# Designing a minibinder against an actinomycete guanosine polyphosphate pyrophosphohydrolase/synthetase

The surface this binder covers is a stretch of helix with an exposed leucine, together with the loop that leads into it. It belongs to a guanosine polyphosphate pyrophosphohydrolase/synthetase from Actinomycetes, and the sequence used may be just one domain of that protein. The binder is a helical miniprotein of 65 residues.

Target: MNTLSPRLRKAMNTAAWAHRHHVRKGGGIPYVSHLYSVMYLLASVTNDEDVLIAGLLHDTLEDVPEEYNSAQLEADFGPRVRELVEELTKQPLKSWKARADAYLLHLSAGASLEAVLISTADKLHNLMSILDDLEIHGEDLWQRFNAGKEQQIWWYSEVYQISLQRLGFNELNKQLGLCVEKLLKQSA

Starting binder: MSLFEKFLKDNKEEIIEDLKKKFPGKSEEEIKKVLEKIKKKGDYKAFFYLMYRPKKGKKVFKKLQ

A model of the two together, with the target as the first chain:
Amino acid sequence: MNTLSPRLRKAMNTAAWAHRHHVRKGGGIPYVSHLYSVMYLLASVTNDEDVLIAGLLHDTLEDVPEEYNSAQLEADFGPRVRELVEELTKQPLKSWKARADAYLLHLSAGASLEAVLISTADKLHNLMSILDDLEIHGEDLWQRFNAGKEQQIWWYSEVYQISLQRLGFNELNKQLGLCVEKLLKQSA
Amino acid sequence: MSLFEKFLKDNKEEIIEDLKKKFPGKSEEEIKKVLEKIKKKGDYKAFFYLMYRPKKGKKVFKKLQ
């Protein structure tokens, strides 16, 4: 059973504070909504508190390193949480495609199983959000993504396949696969 | 061709540019030589240290020189 321990509450507050100036694409919703959703999805498949905390904080080193850096992350939550967040932080390559390729290679070949699980939950929530927005806005949705529709389909399909290969079938990648199928049907 | 080899081929210039920032004491030629050896051996673990653990990545240059 997952409980809302003092340590987990600290992580939730840290995520909210660090991302306090960030909003989700297209809607103006505070970014922390995404991070809490990722934690919620992870809590359905694991009791590992370090994984839950890494899920809450997985974008800090990428998006807000000036607000919350790796030294603070380790001091607050320990080296295992810091290492997990570092595994999930994209390399500072110039193009979107290069960053995506590096991410997928790492996820397939070098990432811990825990990092793969967090990535699965992260991408599941992002794709759920895309499907919700498609229902509301239709194909105009794709204008908010620099990489366009085809690259988004490719991206989520690749993460799904790697998740299956690395973790075996589980509830999160089951849902991710269903969402990928929905995306393909709505885009046909 | 493996996913690793394809990644290195498709993104070679960006990878070199990133590694020059991570290892400012290494020449572009040194970086290219190490990447080529990593590619031939399929040594993803060495590549991981270069990209994700640069403080330890200096050992990769010494080992694969």

At the outset, the binder's first helix runs across target residues L105, A102, D101 and A98 and on to the Q91–S95 loop. Its third helix lies alongside, covering the target's L105, H106, A109 and G110 and reaching the same loop. All structures and shifts in binding described here come from computation, with none measured in the laboratory. Each variant is compared with its parent, the best design up to that point.

1. F4Y scores below the parent. Binder F4, in the first helix, rests against the target's L105, but with tyrosine there the complex cannot be modelled reliably. The only addition is a hydroxyl, which may be awkward to accommodate in a nonpolar setting, though there is no trustworthy structure to confirm this. F4 stays.

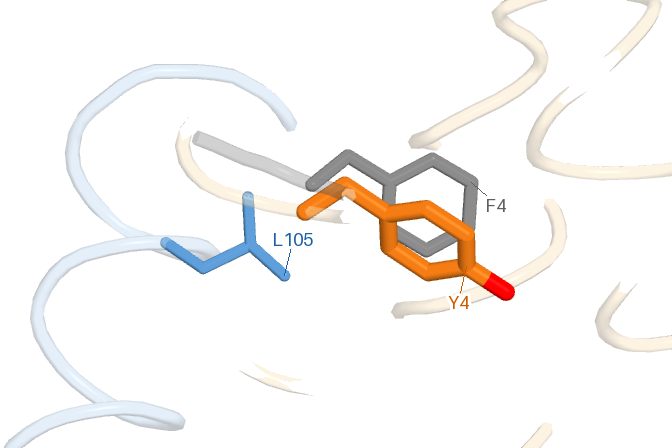
F4Y beside target L105, with the old side chain in gray, the new one in orange and target residues in blue. Throughout, dashed lines are the polar contacts of just the one model drawn; a bond that most other predictions lack is treated as absent in the text.

2. F7M, N11F and F48M together make a poorer predicted binder. In the first helix, M7 still meets target D101 and A102 but lacks the phenylalanine's contact with L105. F11 lies against target K97 and A98 and cannot make the asparagine's hydrogen bond to D101. In the third helix, M48 keeps target H106 and adds L105, while binder L3 and F47 pick up contacts of their own. The extra packing may not repay the lost ring contact and hydrogen bond, but the changes cannot be judged separately. None is kept.

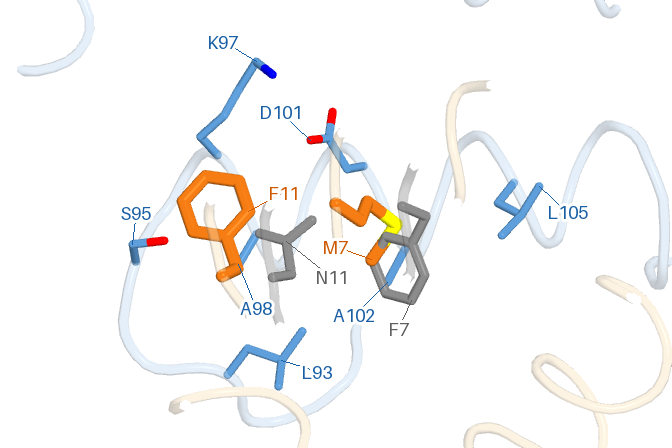
F7M and N11F, with target residues including K97, A98, D101, A102 and L105.

3. With E14Q, the design scores far below the parent. Binder E14 reaches from the first helix to the target loop, where it hydrogen bonds to the backbone of K94 and S95 and to the S95 side chain. The glutamine variant has no dependable placement on the target. Since the two side chains are nearly the same size, the likely issue is chemical: a carboxylate accepts hydrogen bonds at both oxygens, whereas the amide is neutral and replaces one with a donor. The glutamate is retained.

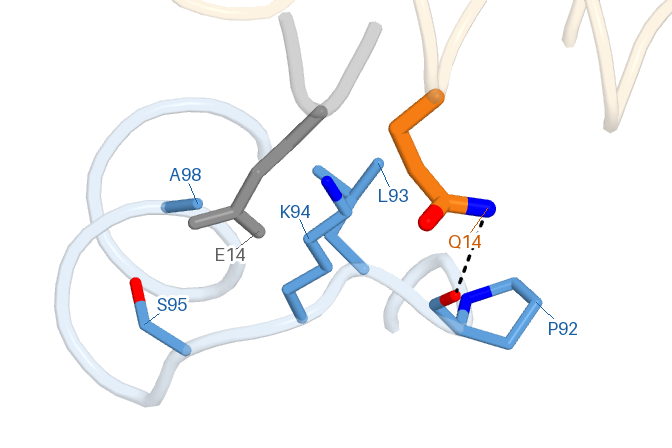
E14Q at the target loop, with L93, K94, S95 and nearby A98.

4. Y44L is predicted to bind more tightly. The tyrosine, in the binder's third helix, covers target L105, A109 and G110 and hydrogen bonds to H106; leucine only grazes L105 and A109. The gains appear next door, where binder F47 now meets L105 and F48 meets both L105 and A109. Removing the bulky tyrosine seems to let these rings settle onto the target helix, outweighing the lost hydrogen bond. This variant becomes the parent.

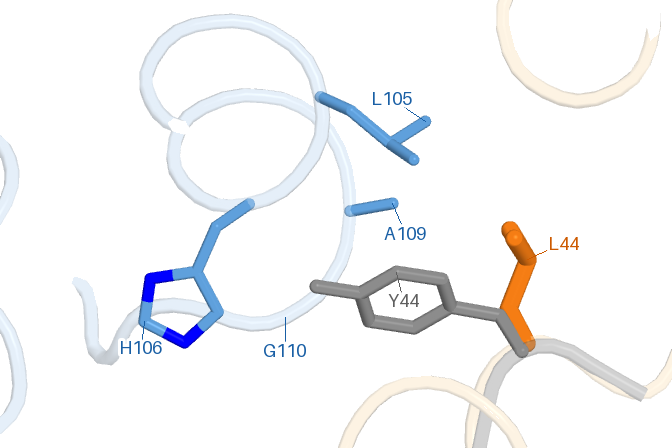
Y44L facing target L105, H106, A109 and G110.

5. Y52R gives a much poorer predicted binder. Binder Y52, at the end of the third helix, sits against target Q91 and H106. Arginine keeps H106 and trades Q91 for E87, without forming a salt bridge or hydrogen bond. Although binder L44 moves closer to target L105, the first helix loses both the N11 hydrogen bond to target D101 and the D18 contact with target L93. In this parent, the change appears to disturb the wider fit, and it is dropped.

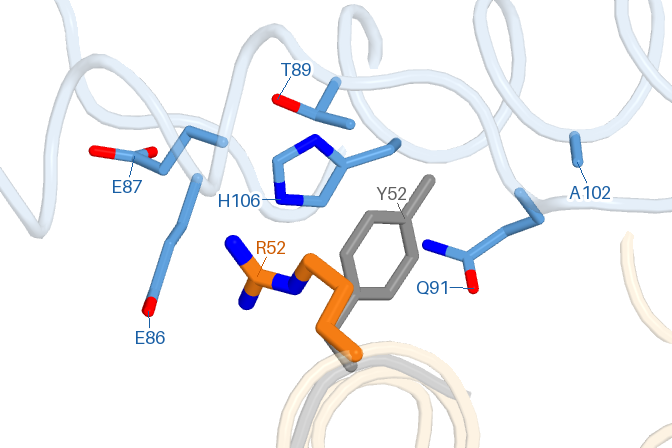
Y52R among target E86, E87, T89, Q91 and H106.

6. At the same position, Y52H is predicted to bind more weakly. Histidine preserves the tyrosine's contacts with target Q91 and H106 and even adds a hydrogen bond to Q91. The contacts therefore do not explain the decline, and the parent keeps Y52.

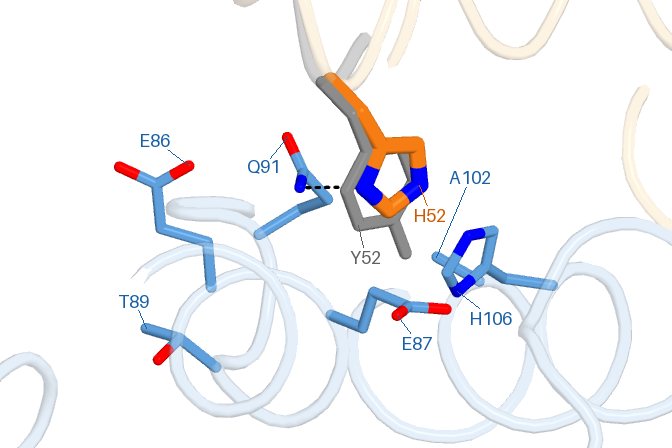
Y52H with target Q91, H106 and the neighbouring E86, E87 and T89.

7. L3R scores far above the parent. Near the start of the binder's first helix, L3 touches only target L105. Arginine maintains that contact and extends to form a salt bridge with E158, on another helix of the target. Its long aliphatic stem can do the leucine's job while the charged tip finds a new partner, which probably accounts for the large gain. R3 is carried forward alongside L44.

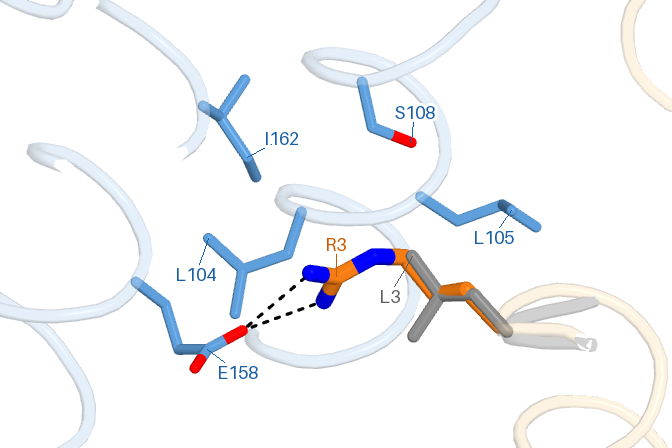
L3R with target L104, L105, S108, E158 and I162.

8. E14D makes the design a poorer predicted binder. Aspartate still hydrogen bonds to the backbone and side chain of target S95, and it touches A98, but the glutamate's backbone hydrogen bond and packing with K94 are gone. The charge is the same and the side chain is one methylene shorter. Taken with E14Q, this suggests that the loop needs both a carboxylate and enough length to deliver it, so E14 remains.

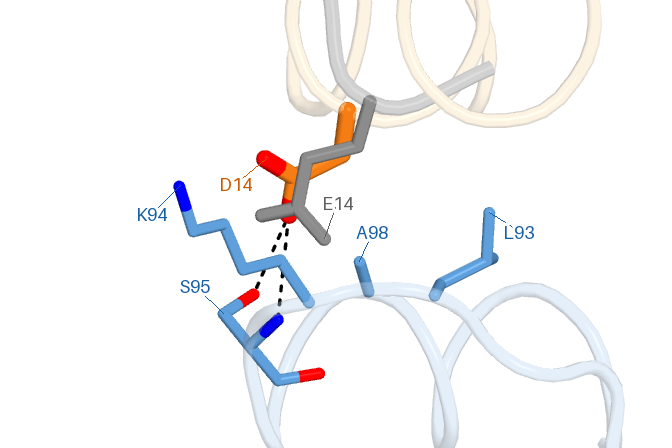
E14D beside target L93, K94, S95 and A98.

9. Predicted binding is much weaker with F4V. Valine still touches target L105, and binder M51 gains a backbone hydrogen bond to target Q91, so the contacts alone do not account for the loss. A small, branched side chain may fill the space poorly or support the helix less well. With tyrosine also scoring lower, the position seems to suit a large, wholly nonpolar ring, and F4 is kept.

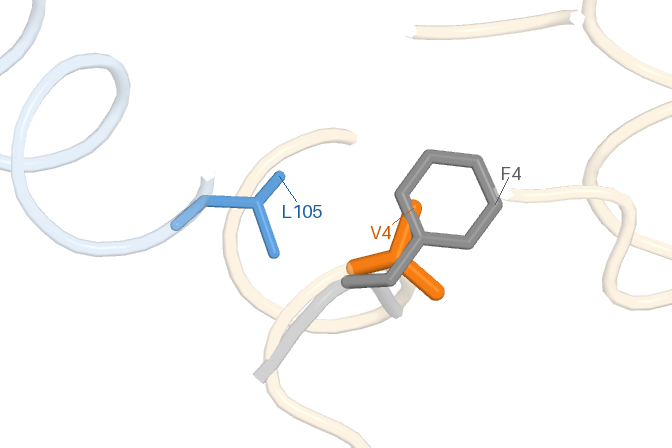
F4V next to target L105.

10. R3N falls far below the parent in score. Asparagine is short and neutral: it loses the salt bridge to target E158 and only brushes L105. It thus gives up both things the arginine supplies, supporting the idea that reach and positive charge matter here. The parent is unchanged.

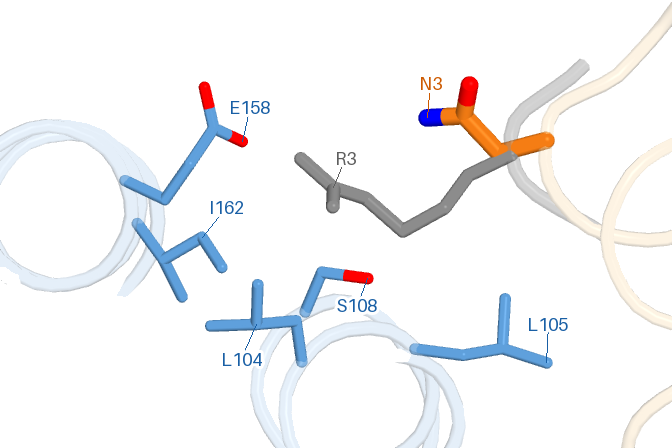
R3N near target L105, E158 and I162.

11. Combining I15V, D18F and Y52R produces a better predicted binder. In the first helix, V15 makes only glancing contact with target L93, as isoleucine does. F18 spreads over target Q91, P92 and L93, where aspartate meets only L93. R52 retains the tyrosine's contacts with target Q91 and H106 and adds hydrogen bonds to the backbone of E86, E87 and T89, whose carbonyls are natural partners for a guanidinium group. Binder K22 and M51 both lose their hold on Q91. Y52R alone scored far below an earlier parent, so its effect seems to depend on its surroundings; perhaps F18 helps seat the binder against the loop. No single change can take the credit, and all three pass into the new parent.

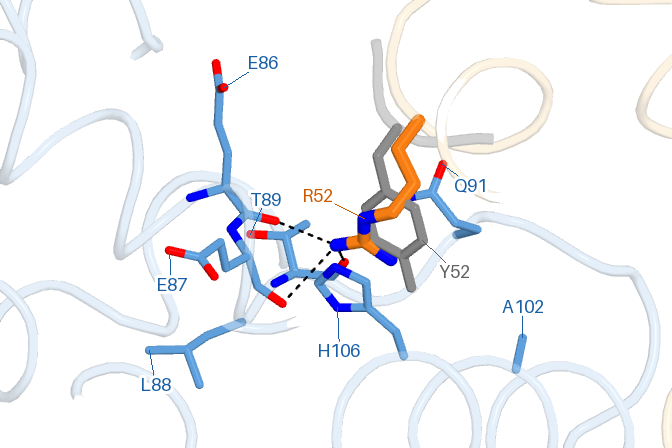
Y52R with target E86, E87, L88, T89, Q91 and H106.

12. D43N, K58R and K59E leave the score essentially level with the parent's. Binder position 43 lies in a loop, and 58 and 59 are in the fourth helix. None has a lasting contact with the target before or after, which probably explains why even a charge reversal is tolerated. The changes are not adopted.

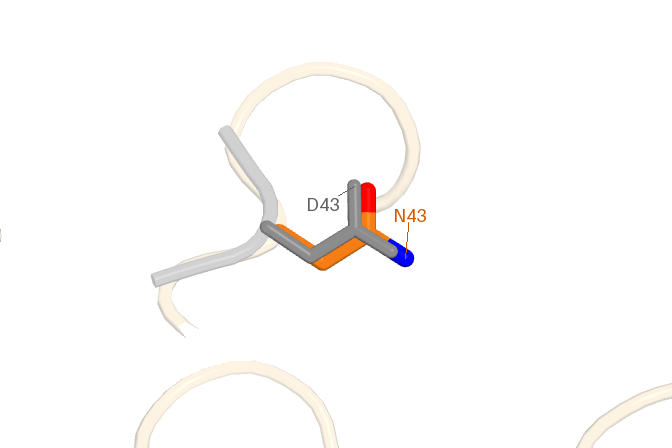
D43N, with no target residue close enough to be drawn.

13. The variant carrying R3E, F7R and L44F scores far lower, and its position on the target is uncertain. In the parent, R3 pairs with target E158 and lies along L105 and I162, F7 covers D101, A102 and L105, and L44 touches L105. Glutamate at 3 would face a like charge, arginine at 7 would bring charge into a largely nonpolar contact, and phenylalanine at 44 would restore bulk. Any of these could contribute, and the set is discarded.

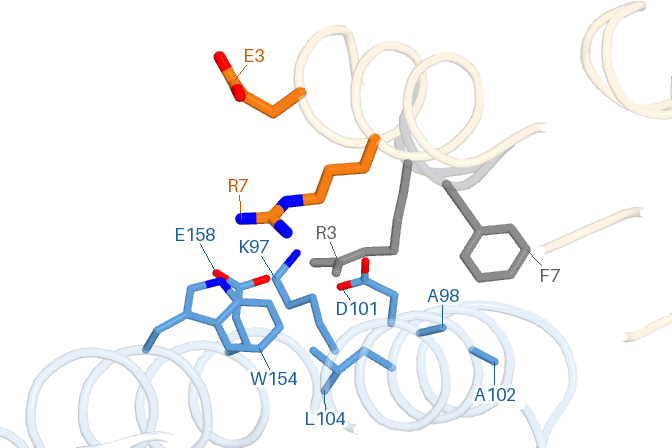
F7R and R3E, with the variant laid onto the parent's pose, near target D101, A102, L104 and E158.

14. E14D, L44D and F48L are together predicted to bind far more weakly. D14 hydrogen bonds to the target's K94 backbone but loses S95, again holding only part of the loop. D44 gives up target L105 and scarcely reaches A109, placing a charge beside a nonpolar patch. L48 keeps target L105, H106 and A109 but misses G110. Binder R3 and F7 gain some packing, while N11 loses its hydrogen bond to target D101. E14D already lowers the score alone; the shares of the other two are unresolved. None goes forward.

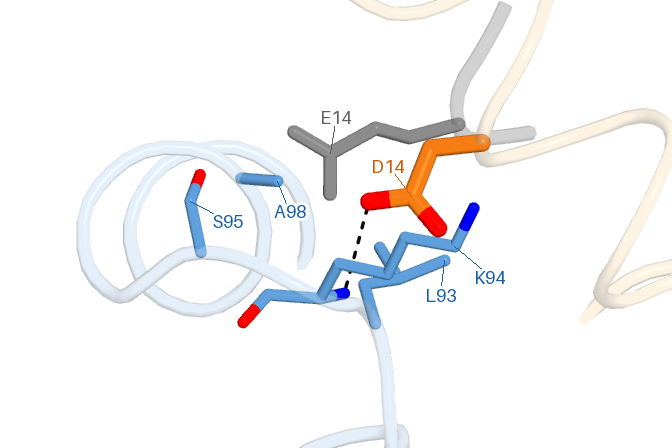
E14D against target L93, K94, S95 and A98.

15. R3W is a poorer predicted binder than the parent. Tryptophan keeps the contact with target I162 and adds L104 and S108, but it loses L105 and the E158 salt bridge. The decline is smaller than with asparagine, suggesting that a broad nonpolar surface partly compensates for the missing charge pair. Arginine stays.

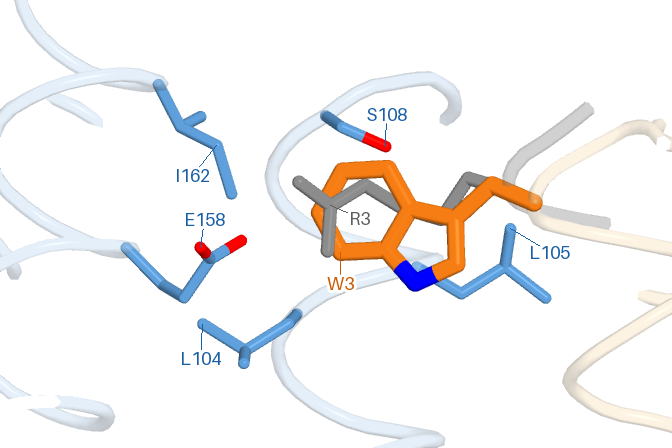
R3W among target L104, L105, S108, E158 and I162.

16. E17D scores about the same as the parent. Although it belongs to the binder's first helix, neither side chain at this position makes a sustained contact with the target. The same shortening that is costly at 14 thus has little effect here, and E17 is left in place.

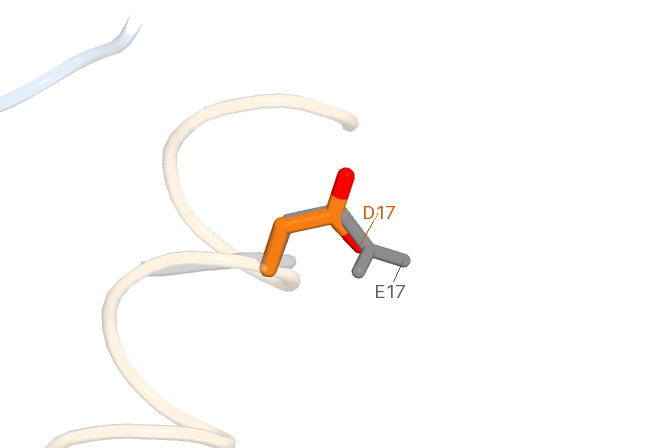
E17D, which has no target residue near enough to show.

The best design overall is variant 11, carrying L3R, I15V, D18F, Y44L and Y52R. It scores far above the starting binder, and its interface is modelled with confidence.

Final binder: MSRFEKFLKDNKEEVIEFLKKKFPGKSEEEIKKVLEKIKKKGDLKAFFYLMRRPKKGKKVFKKLQ

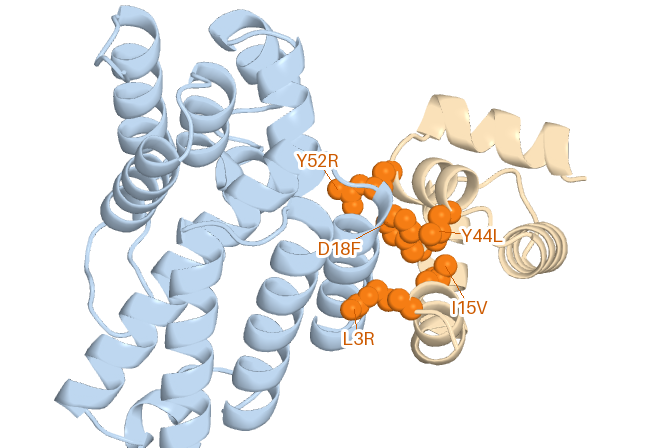
The whole final complex, with the target in pale blue, the binder in pale orange and the side chains that differ from the start as orange spheres.

For this target, the predictions favor a nonpolar cluster around its L105, flanked by well-placed polar groups. The binder supplies that cluster with phenylalanines at 4, 7, 47 and 48 and leucine, in preference to tyrosine, at 44. Position 3 is best served by a long, positive side chain that reaches target E158. Position 14 favors glutamate, with the charge and length to hold target K94 and S95 together, while binder N11 contributes a hydrogen bond to target D101. Phenylalanine at 18 over the target's Q91–L93 and arginine at 52 against the backbone of E86, E87 and T89 are supported as a set with V15.

The predictions argue against tyrosine or valine at binder position 4, a short neutral residue or tryptophan in place of R3, glutamine or aspartate at 14, and histidine or an unaccompanied change to arginine at 52. Negative charge at 3 or 44 and arginine at 7 also look unpromising, although they appear only in combinations. The changes tried away from the interface, at 17, 43, 58 and 59, make little predicted difference.